# Designing a minibinder against hypoxanthine phosphoribosyltransferase

The target is a bacterial hypoxanthine phosphoribosyltransferase.

Target sequence: MAAHPAPDRAPSGLVPLPPEQAVREVLLTEAQIQQRVRELGQEISRDYAGLAPILVTVLKGGLYFLADLSRVLTIPVALDFMAITSYAARPSSGVVRLIKDLDEEITGRHVILVEDIIDTGLTAAYLLRTLSARDPASLHICTLLERTAHRIVDTLPIRYRGFAIPDVFVVGYGLDFRQWYRTLPYIGVLNEALLQP

Starting binder sequence: GEEMVEILLQFFEILLFFKLNYEQAKRVTRRLVDALRKEGYGLTEEDYREILKIFRDYASDPNISLEEAKFRVEKIGERH

Predicted structure:
């Protein structure tokens, strides 16, 4: 019987290209990101003084932003996490399903939904509706990135905004391509050749 | 189909949650339909108009229950 290459190279299977080849340009440097995170942290610390907010993010993409943001806050905070998956096979459908819900009760709590990127707004809208039904004392959105070119829900109440980005595919700082590149300390534009089917 | 039913129901609930006025609902619904068509779903201009009609009717007629409005949305999804 002939040898099989899969899972030989692990492919999806393939060893990913190094960042020097996969990333066409750095869109936001580590320094730019960390400075903006400090600025957002100052704003949140002022606005939520005495309120002991709970910061909520969606895994895996929100992990890095939440971690860094939480460490620059000068007020007591709690953290919690959700995980969702796309219901539909096609990414722009926006239908999601909750895989992991919060561990903490949020009724009467001040909640900040921390997002890595808001694109269509459908996921953020789902989360707002879902969490609002639990009667938090307040619920606001903090997003590191906004990409408005594909925005469907344009009425989101975003209170804290990191950066607006152009219509490019980005990786790094939690954002992935096929689960790779999340650990880059910067946000880079993915080489378009990798987007081929 | 069941996938399209879930998509449209979740979307309809988003329209209601944000308490959109009719012009906002038109804009958001257009963007959704256009995005889904780019992904290969077979939504039509008639589907677009029907979704908006359901939203407007529910918003303006107190005799239409949420369950009736959702049933109408389900019927759109079932034919795709």
């Amino acid at each position: 019987m002939a040898a099989h290459p899969a899972p030989d190279r692990a492919p999806s299977g393939l060893v990913p290209l190094p960042p020097e080849q996969a990333v066409r340009e750095v869109l936001l440097t580590e320094a730019q990101i960390q400075q903006r995170v400090r600025e957002l942290g100052q704003e949140i610390s002022r606005d939520y003084a005495g309120l002991a907010p709970i910061l909520v993010t969606v895994l895996k993409g929100g992990l890095y932003f939440l971690a860094d943001l939480s460490r620059v806050l000068t007020i007591p905070v709690a953290l919690d996490f959700m995980a969702i998956t796309s219901y539909a096979a096609r990414p722009s459908s926006g239908v999601v399903r909750l895989i992991k819900d919060l561990d903490e009760e949020i009724t009467g709590r001040h909640v900040i939904l921390v997002e890595d990127i808001i694109d269509t707004g459908l996921t953020a809208a789902y989360l707002l509706r879902t969490l609002s039904a639990r009667d938090p004392a307040s619920l606001h959105i903090c997003t590191l990135l906004e990409r408005t070119a594909h925005r469907i829900v344009d009425t989101l109440p975003i209170r804290y905004r990191g950066f607006a980005i152009p219509d490019v595919f980005v990786v790094g700082y939690g954002l992935d391509f096929r689960q790779w590149y999340r650990t880059l300390p910067y946000i880079g534009v993915l080489n378009e050749a990798l987007l081929q089917p | 189909g069941e996938e399209m039913v879930e998509i449209l129901l979740q979307f309809f609930e988003i329209l209601l949650f944000f308490k959109l006025n009719y012009e906002q609902a038109k804009r958001v619904t257009r963007r959704l339909v256009d995005a889904l068509r780019k992904e290969g779903y077979g939504l039509t201009e008639e589907d677009y108009r029907e979704i908006l009609k359901i939203f407007r009717d529910y918003a303006s007629d107190p005799n239409i229950s949420l369950e009736e409005a959702k049933f109408r949305v389900e019927k759109i999804g079932e034919r795709h």

All structures and binding outcomes here are computed predictions, not measurements.

## Binder helix 1 and the target's helix

Trial 1 changes F to H at position 17, in the binder's first helix, where the phenylalanine lies against target residues L128, R129 and S132. The mutation is worth a look because it is predicted to impair binding.

Histidine keeps only the contact with R129. Elsewhere, binder F18 loses target V153, and binder R31 no longer rests against target D154. The smaller, more polar ring probably covers this patch less well. The starting design remains the running best.

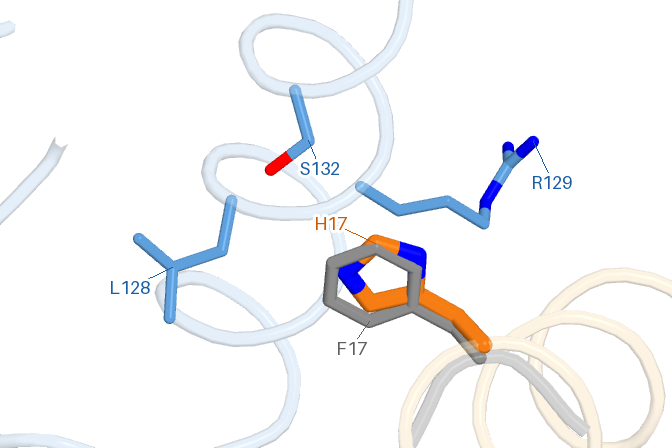
F to H at position 17 beside target L128, R129 and S132, with the old side chain gray, the new one orange and target residues blue. The close-ups each come from a single predicted structure, whose polar contacts are dashed; the text counts only contacts that most of the models share.

Trial 2 changes F to I at position 18, whose ring nestles among target A125, L128, V153 and L156. Against the running best, predicted binding comes out worse.

Isoleucine only grazes target V153 and T155. Hydrophobicity alone seems insufficient here, perhaps because a short, branched side chain lacks the ring's reach. F18 stays.

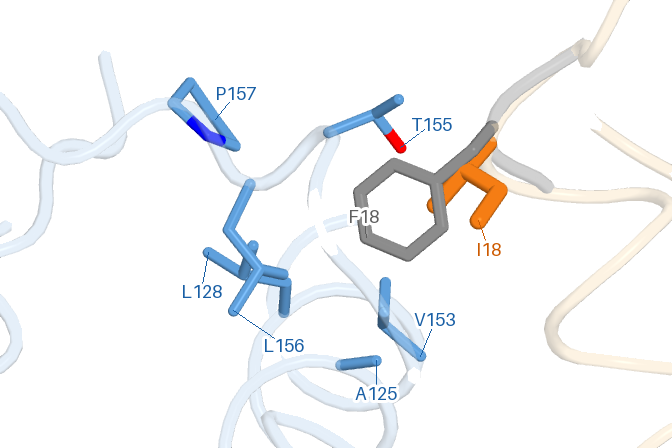
F to I at position 18, with target A125, L128, V153, T155, L156 and P157.

Trial 3 combines E to R at position 13 with F to S at position 17. Binder E13 forms a salt bridge with target R129, while F17 covers target L128, R129 and S132. In the prediction, the pair seems to hurt binding badly.

The variant cannot be placed reliably on the target. Putting arginine opposite arginine and removing a broad ring could each do damage, but their effects cannot be separated. Neither mutation is kept.

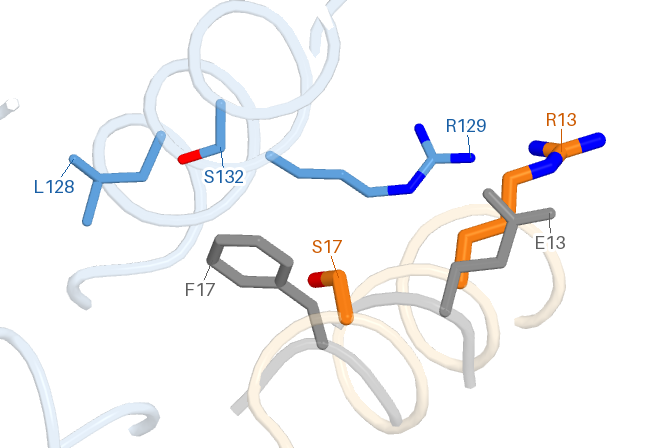
E to R at position 13 and F to S at position 17, with target L128, R129 and S132.

## The target loop around R90 and G94

Trial 4 changes Y to Q at position 41, in a binder loop. The tyrosine leans on target R90 and hydrogen bonds to it. The binder bearing glutamine is predicted to engage the target far less tightly than the running best does.

No dependable bound arrangement emerges. Disturbing the contact with R90 may contribute, but there are no new contacts to explain so large a drop. Y41 stays.

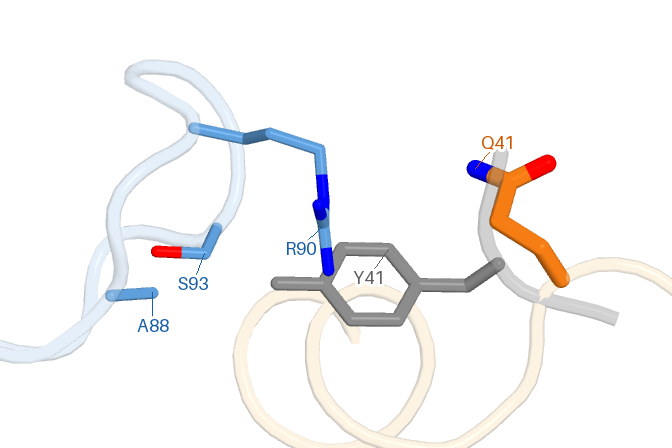
Y to Q at position 41, with the variant laid onto the earlier design's pose beside target A88, R90 and S93.

Trial 5 changes Q to N at position 10 in helix 1. The glutamine touches target V95 and Y126 and hydrogen bonds to the backbone of V96. This mutation deserves attention because it improves predicted binding.

Asparagine instead hydrogen bonds to the target's G94 backbone and to R129. Binder E6 gains a hydrogen bond to target Y87 and a contact with V95, binder L36 shifts from target S93 to S92, and binder V28 loses target V153. The shorter amide may let the helix settle more comfortably against the loop. This variant becomes the running best.

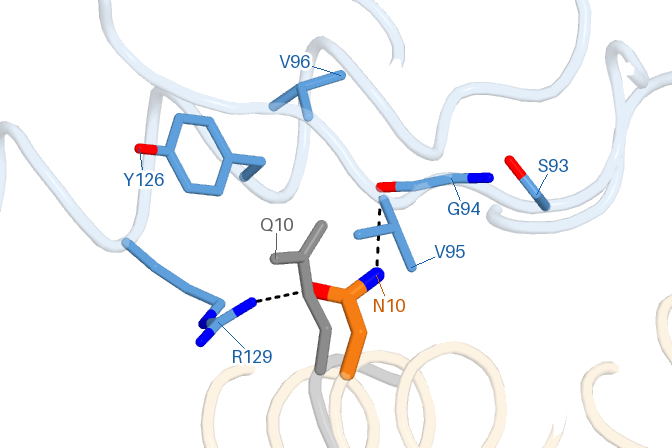
Q to N at position 10, with target S93, G94, V95, V96, Y126 and R129.

## Binder helix 2 and the target loop around D154

Trial 6 changes V to W at position 28 in helix 2, where the valine now touches only target I152. Compared with the running best, the computed result is better.

Tryptophan spreads across target V153, D154 and T155 and hydrogen bonds to D154, while binder R31 gains a hydrogen bond to the backbone of target I152. The indole's broad face and NH donor probably suit this partly polar loop. That apparently outweighs the losses: binder E6 and N10 give up their hydrogen bonds to target Y87 and R129, respectively, and binder F18 leaves target L128. W28 is carried forward with N10.

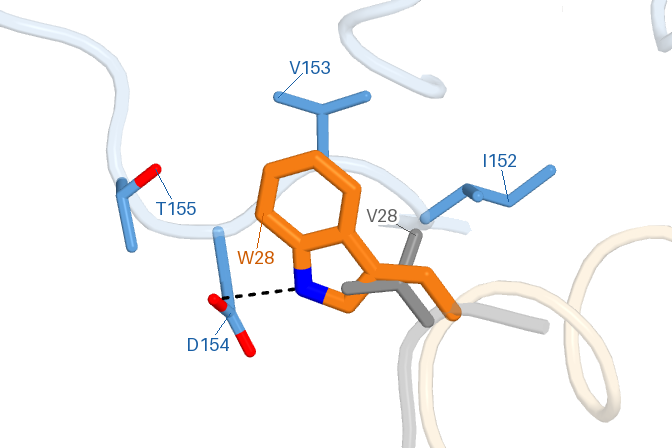
V to W at position 28, with target I152, V153, D154 and T155.

## The binder's N-terminal end and helix 3

Trial 7 pairs G to H at position 1 with A to E at position 59, in helix 3. Neither original residue has a lasting contact with the target. Together, the mutations seem to help predicted binding.

The new residues make no stable target contact either, although binder E6 regains its hydrogen bond to target Y87. The contacts do not reveal how the gain arises or which mutation is responsible. Both join the running best.

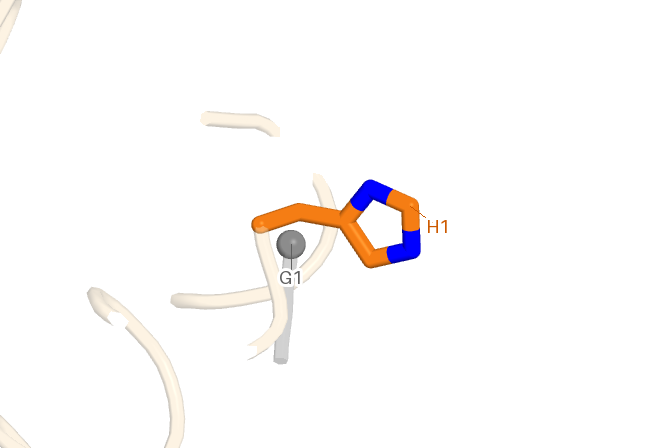
G to H at position 1, with no target residue near enough to draw.

Trial 8 changes E to N at position 3 and E to D at position 6. Binder E3 now just brushes target Y87. Binder E6 touches target Y87 and V95, hydrogen bonds to Y87 and forms a salt bridge with R97. The binder bearing both mutations is expected to hold the target about as tightly as the running best does.

N3 settles against Y87, and D6 still touches Y87 and V95 but lacks the hydrogen bond and salt bridge. Those interactions may be worth little, or the firmer contact at position 3 may offset their loss. Neither mutation is adopted.

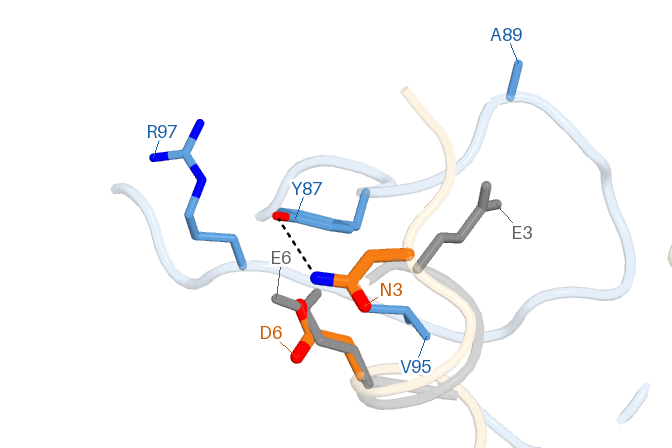
E to N at position 3 and E to D at position 6, with target Y87, A89, V95 and R97.

## Around the target's S132 and S92

Trial 9 changes F to Y at position 17, the ring lying over target L128, R129 and S132. The mutation is instructive because it leaves predicted binding about where it was.

Tyrosine preserves those contacts and adds a hydrogen bond to S132, while binder E6 loses its bond to target Y87. Given the histidine result, a full-sized aromatic ring probably matters more than an extra polar group. The running best keeps F17.

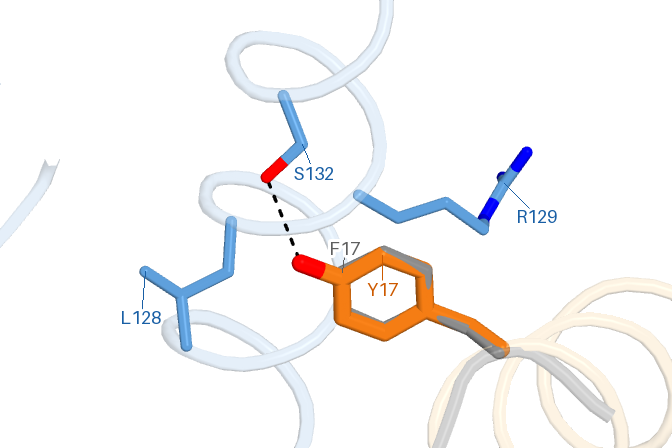
F to Y at position 17, with target L128, R129 and S132.

Trial 10 changes E to D at position 39 in helix 2. The glutamate sits against target R90, P91 and S92, hydrogen bonding to the serine's backbone and side chain. Set against the running best, the variant is predicted to be roughly equivalent.

Aspartate keeps the hydrogen bonds to S92, still touches R90 and P91, and bonds to R90 through its own backbone. Elsewhere, binder E13 loses its salt bridge with target R129. Either acid seems able to satisfy the serine, and E39 stays.

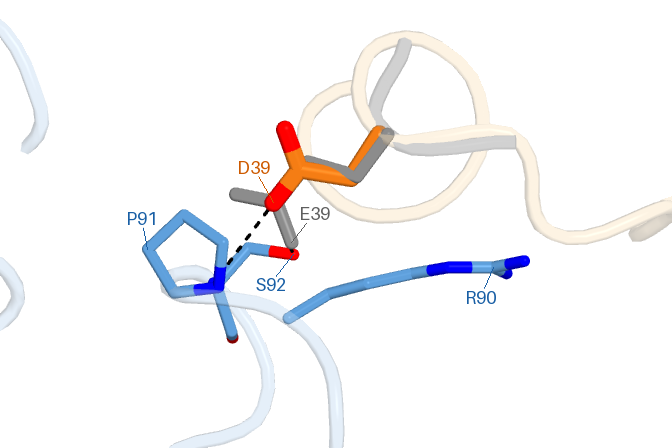
E to D at position 39, with target R90, P91 and S92.

## Across binder helices 1 and 2

Trial 11 combines N to D at position 10 with F to Y at position 18. Binder N10 hydrogen bonds to the target's G94 backbone, and F18 now contacts target A125, V153 and T155. The pair appears to hurt modelled binding severely.

D10 merely skims target V95, V96 and R129, and Y18 retains only A125. Binder F17 also loses target L128, and binder E39 loses its bond to the target's S92 backbone. Aspartate lacks asparagine's side-chain donor, and tyrosine's hydroxyl may fit poorly in a largely nonpolar spot, so either could be responsible. Both are dropped.

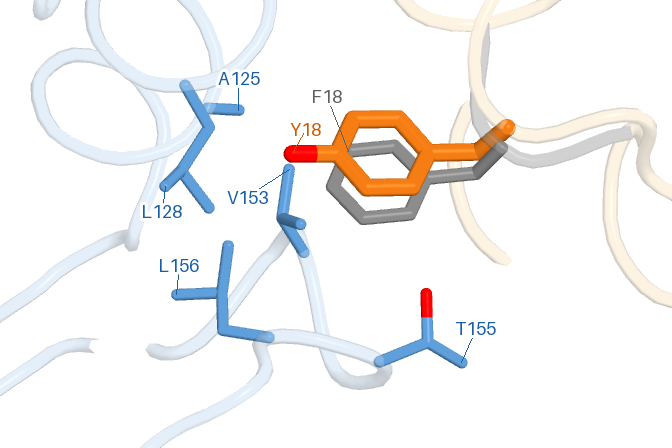
F to Y at position 18, with target A125, L128, V153, T155 and L156.

Trial 12 changes R to Y at position 27 in helix 2, where the arginine forms a salt bridge with target D154. The binder bearing tyrosine is predicted to engage the target less tightly than the running best does.

Tyrosine touches D154 but cannot pair with its charge, and binder W28 stops resting against that aspartate. Binder R31 trades its hydrogen bond with the target backbone at I152 for bonds at A149 and R151, and binder E6 loses its bond to target Y87. The missing positive charge is a likely cause, and R27 stays.

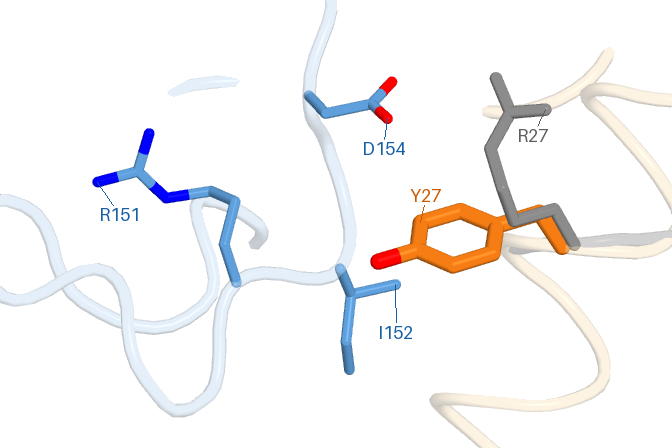
R to Y at position 27, with target R151, I152 and D154.

Trial 13 pairs N to D at position 10 with W to K at position 28. Binder N10 bonds to the target's G94 backbone, while W28 covers target V153, D154 and T155 and hydrogen bonds to D154. The combination merits a look because it sharply impairs predicted binding.

There is no trustworthy bound structure to inspect. Lysine could in principle pair with D154, but it gives up the indole's surface. Aspartate at position 10 also featured in trial 11, which makes it suspect without isolating its effect. The running best is unchanged.

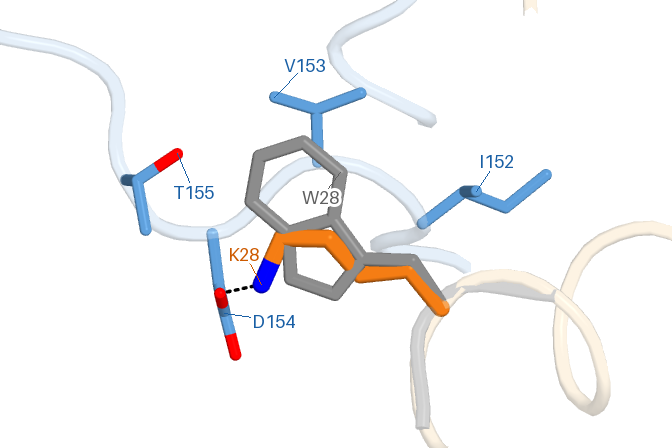
W to K at position 28, with target I152, V153, D154 and T155.

Trial 14 changes F to R at position 11 in helix 1, where the phenylalanine makes only glancing contact with target L122 and I152. Relative to the running best, computed binding is far worse.

The prediction finds no convincing placement for this binder, and such light contacts hardly explain the drop. F11 may support the binder's own fold, or a charge may be unwelcome so near hydrophobic target residues. F11 stays.

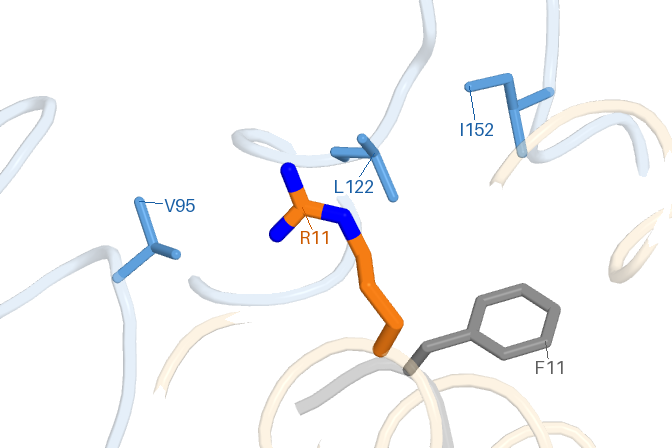
F to R at position 11, with target V95, L122 and I152.

## The binder loop beside target R90

Trial 15 changes Y to N at position 41. In the running best, the tyrosine rests against target R90 without its original hydrogen bond. This mutation seems to matter little for predicted binding.

Asparagine both touches R90 and hydrogen bonds to it. Binder E3 and F11 make firmer contact with target Y87 and L122, respectively, while binder F18 loses target T155. A ring is apparently not essential here. Glutamine fared much worse in trial 4, but in the starting design, so either side-chain length or the surrounding sequence could account for the difference. Y41 is retained.

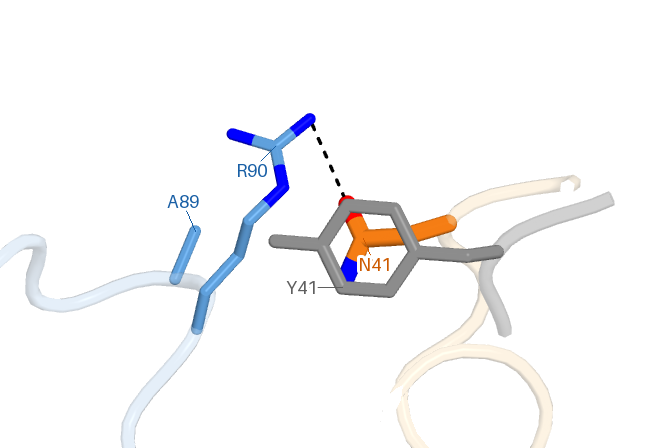
Y to N at position 41, with target A89 and R90.

## The whole interface

The overall best is the design from trial 7, which is predicted to bind far better than the start, with a confidently modelled interface. It carries G to H at position 1, Q to N at position 10, V to W at position 28 and A to E at position 59.

Final binder sequence: HEEMVEILLNFFEILLFFKLNYEQAKRWTRRLVDALRKEGYGLTEEDYREILKIFRDYESDPNISLEEAKFRVEKIGERH

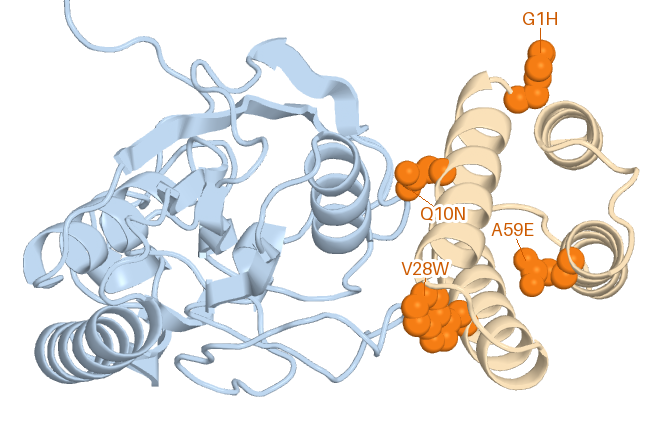
The final complex, with the target pale blue, the binder pale orange and the side chains that differ from the start shown as orange spheres.

On binder helix 1, the predictions favor a short, neutral amide at position 10 for the target's G94 backbone, phenylalanine or tyrosine at 17 against the target's helix, and phenylalanine at 11 and 18. Binder E6, I7, E13 and I14 complete that face, though none is tested alone.

On helix 2, they favor tryptophan at 28 across target V153 to T155, flanked by arginines at 27 and the untested 31, both paired with target D154. The target's R90 to S92 loop accepts either acid at binder position 39 and, in the final design, tyrosine or asparagine at 41.

The predictions argue against histidine at 17, isoleucine at 18, arginine at 11, tyrosine at 27 and, at least in the starting design, glutamine at 41. Aspartate at 10, arginine at 13, serine at 17, tyrosine at 18 and lysine at 28 also call for caution, although they appear only in pairs. Overall, the favored binder lays broad aromatic side chains on the target's helix and the loop around V153, offers positive charge to D154, and meets S92 and G94 with hydrogen-bonding partners.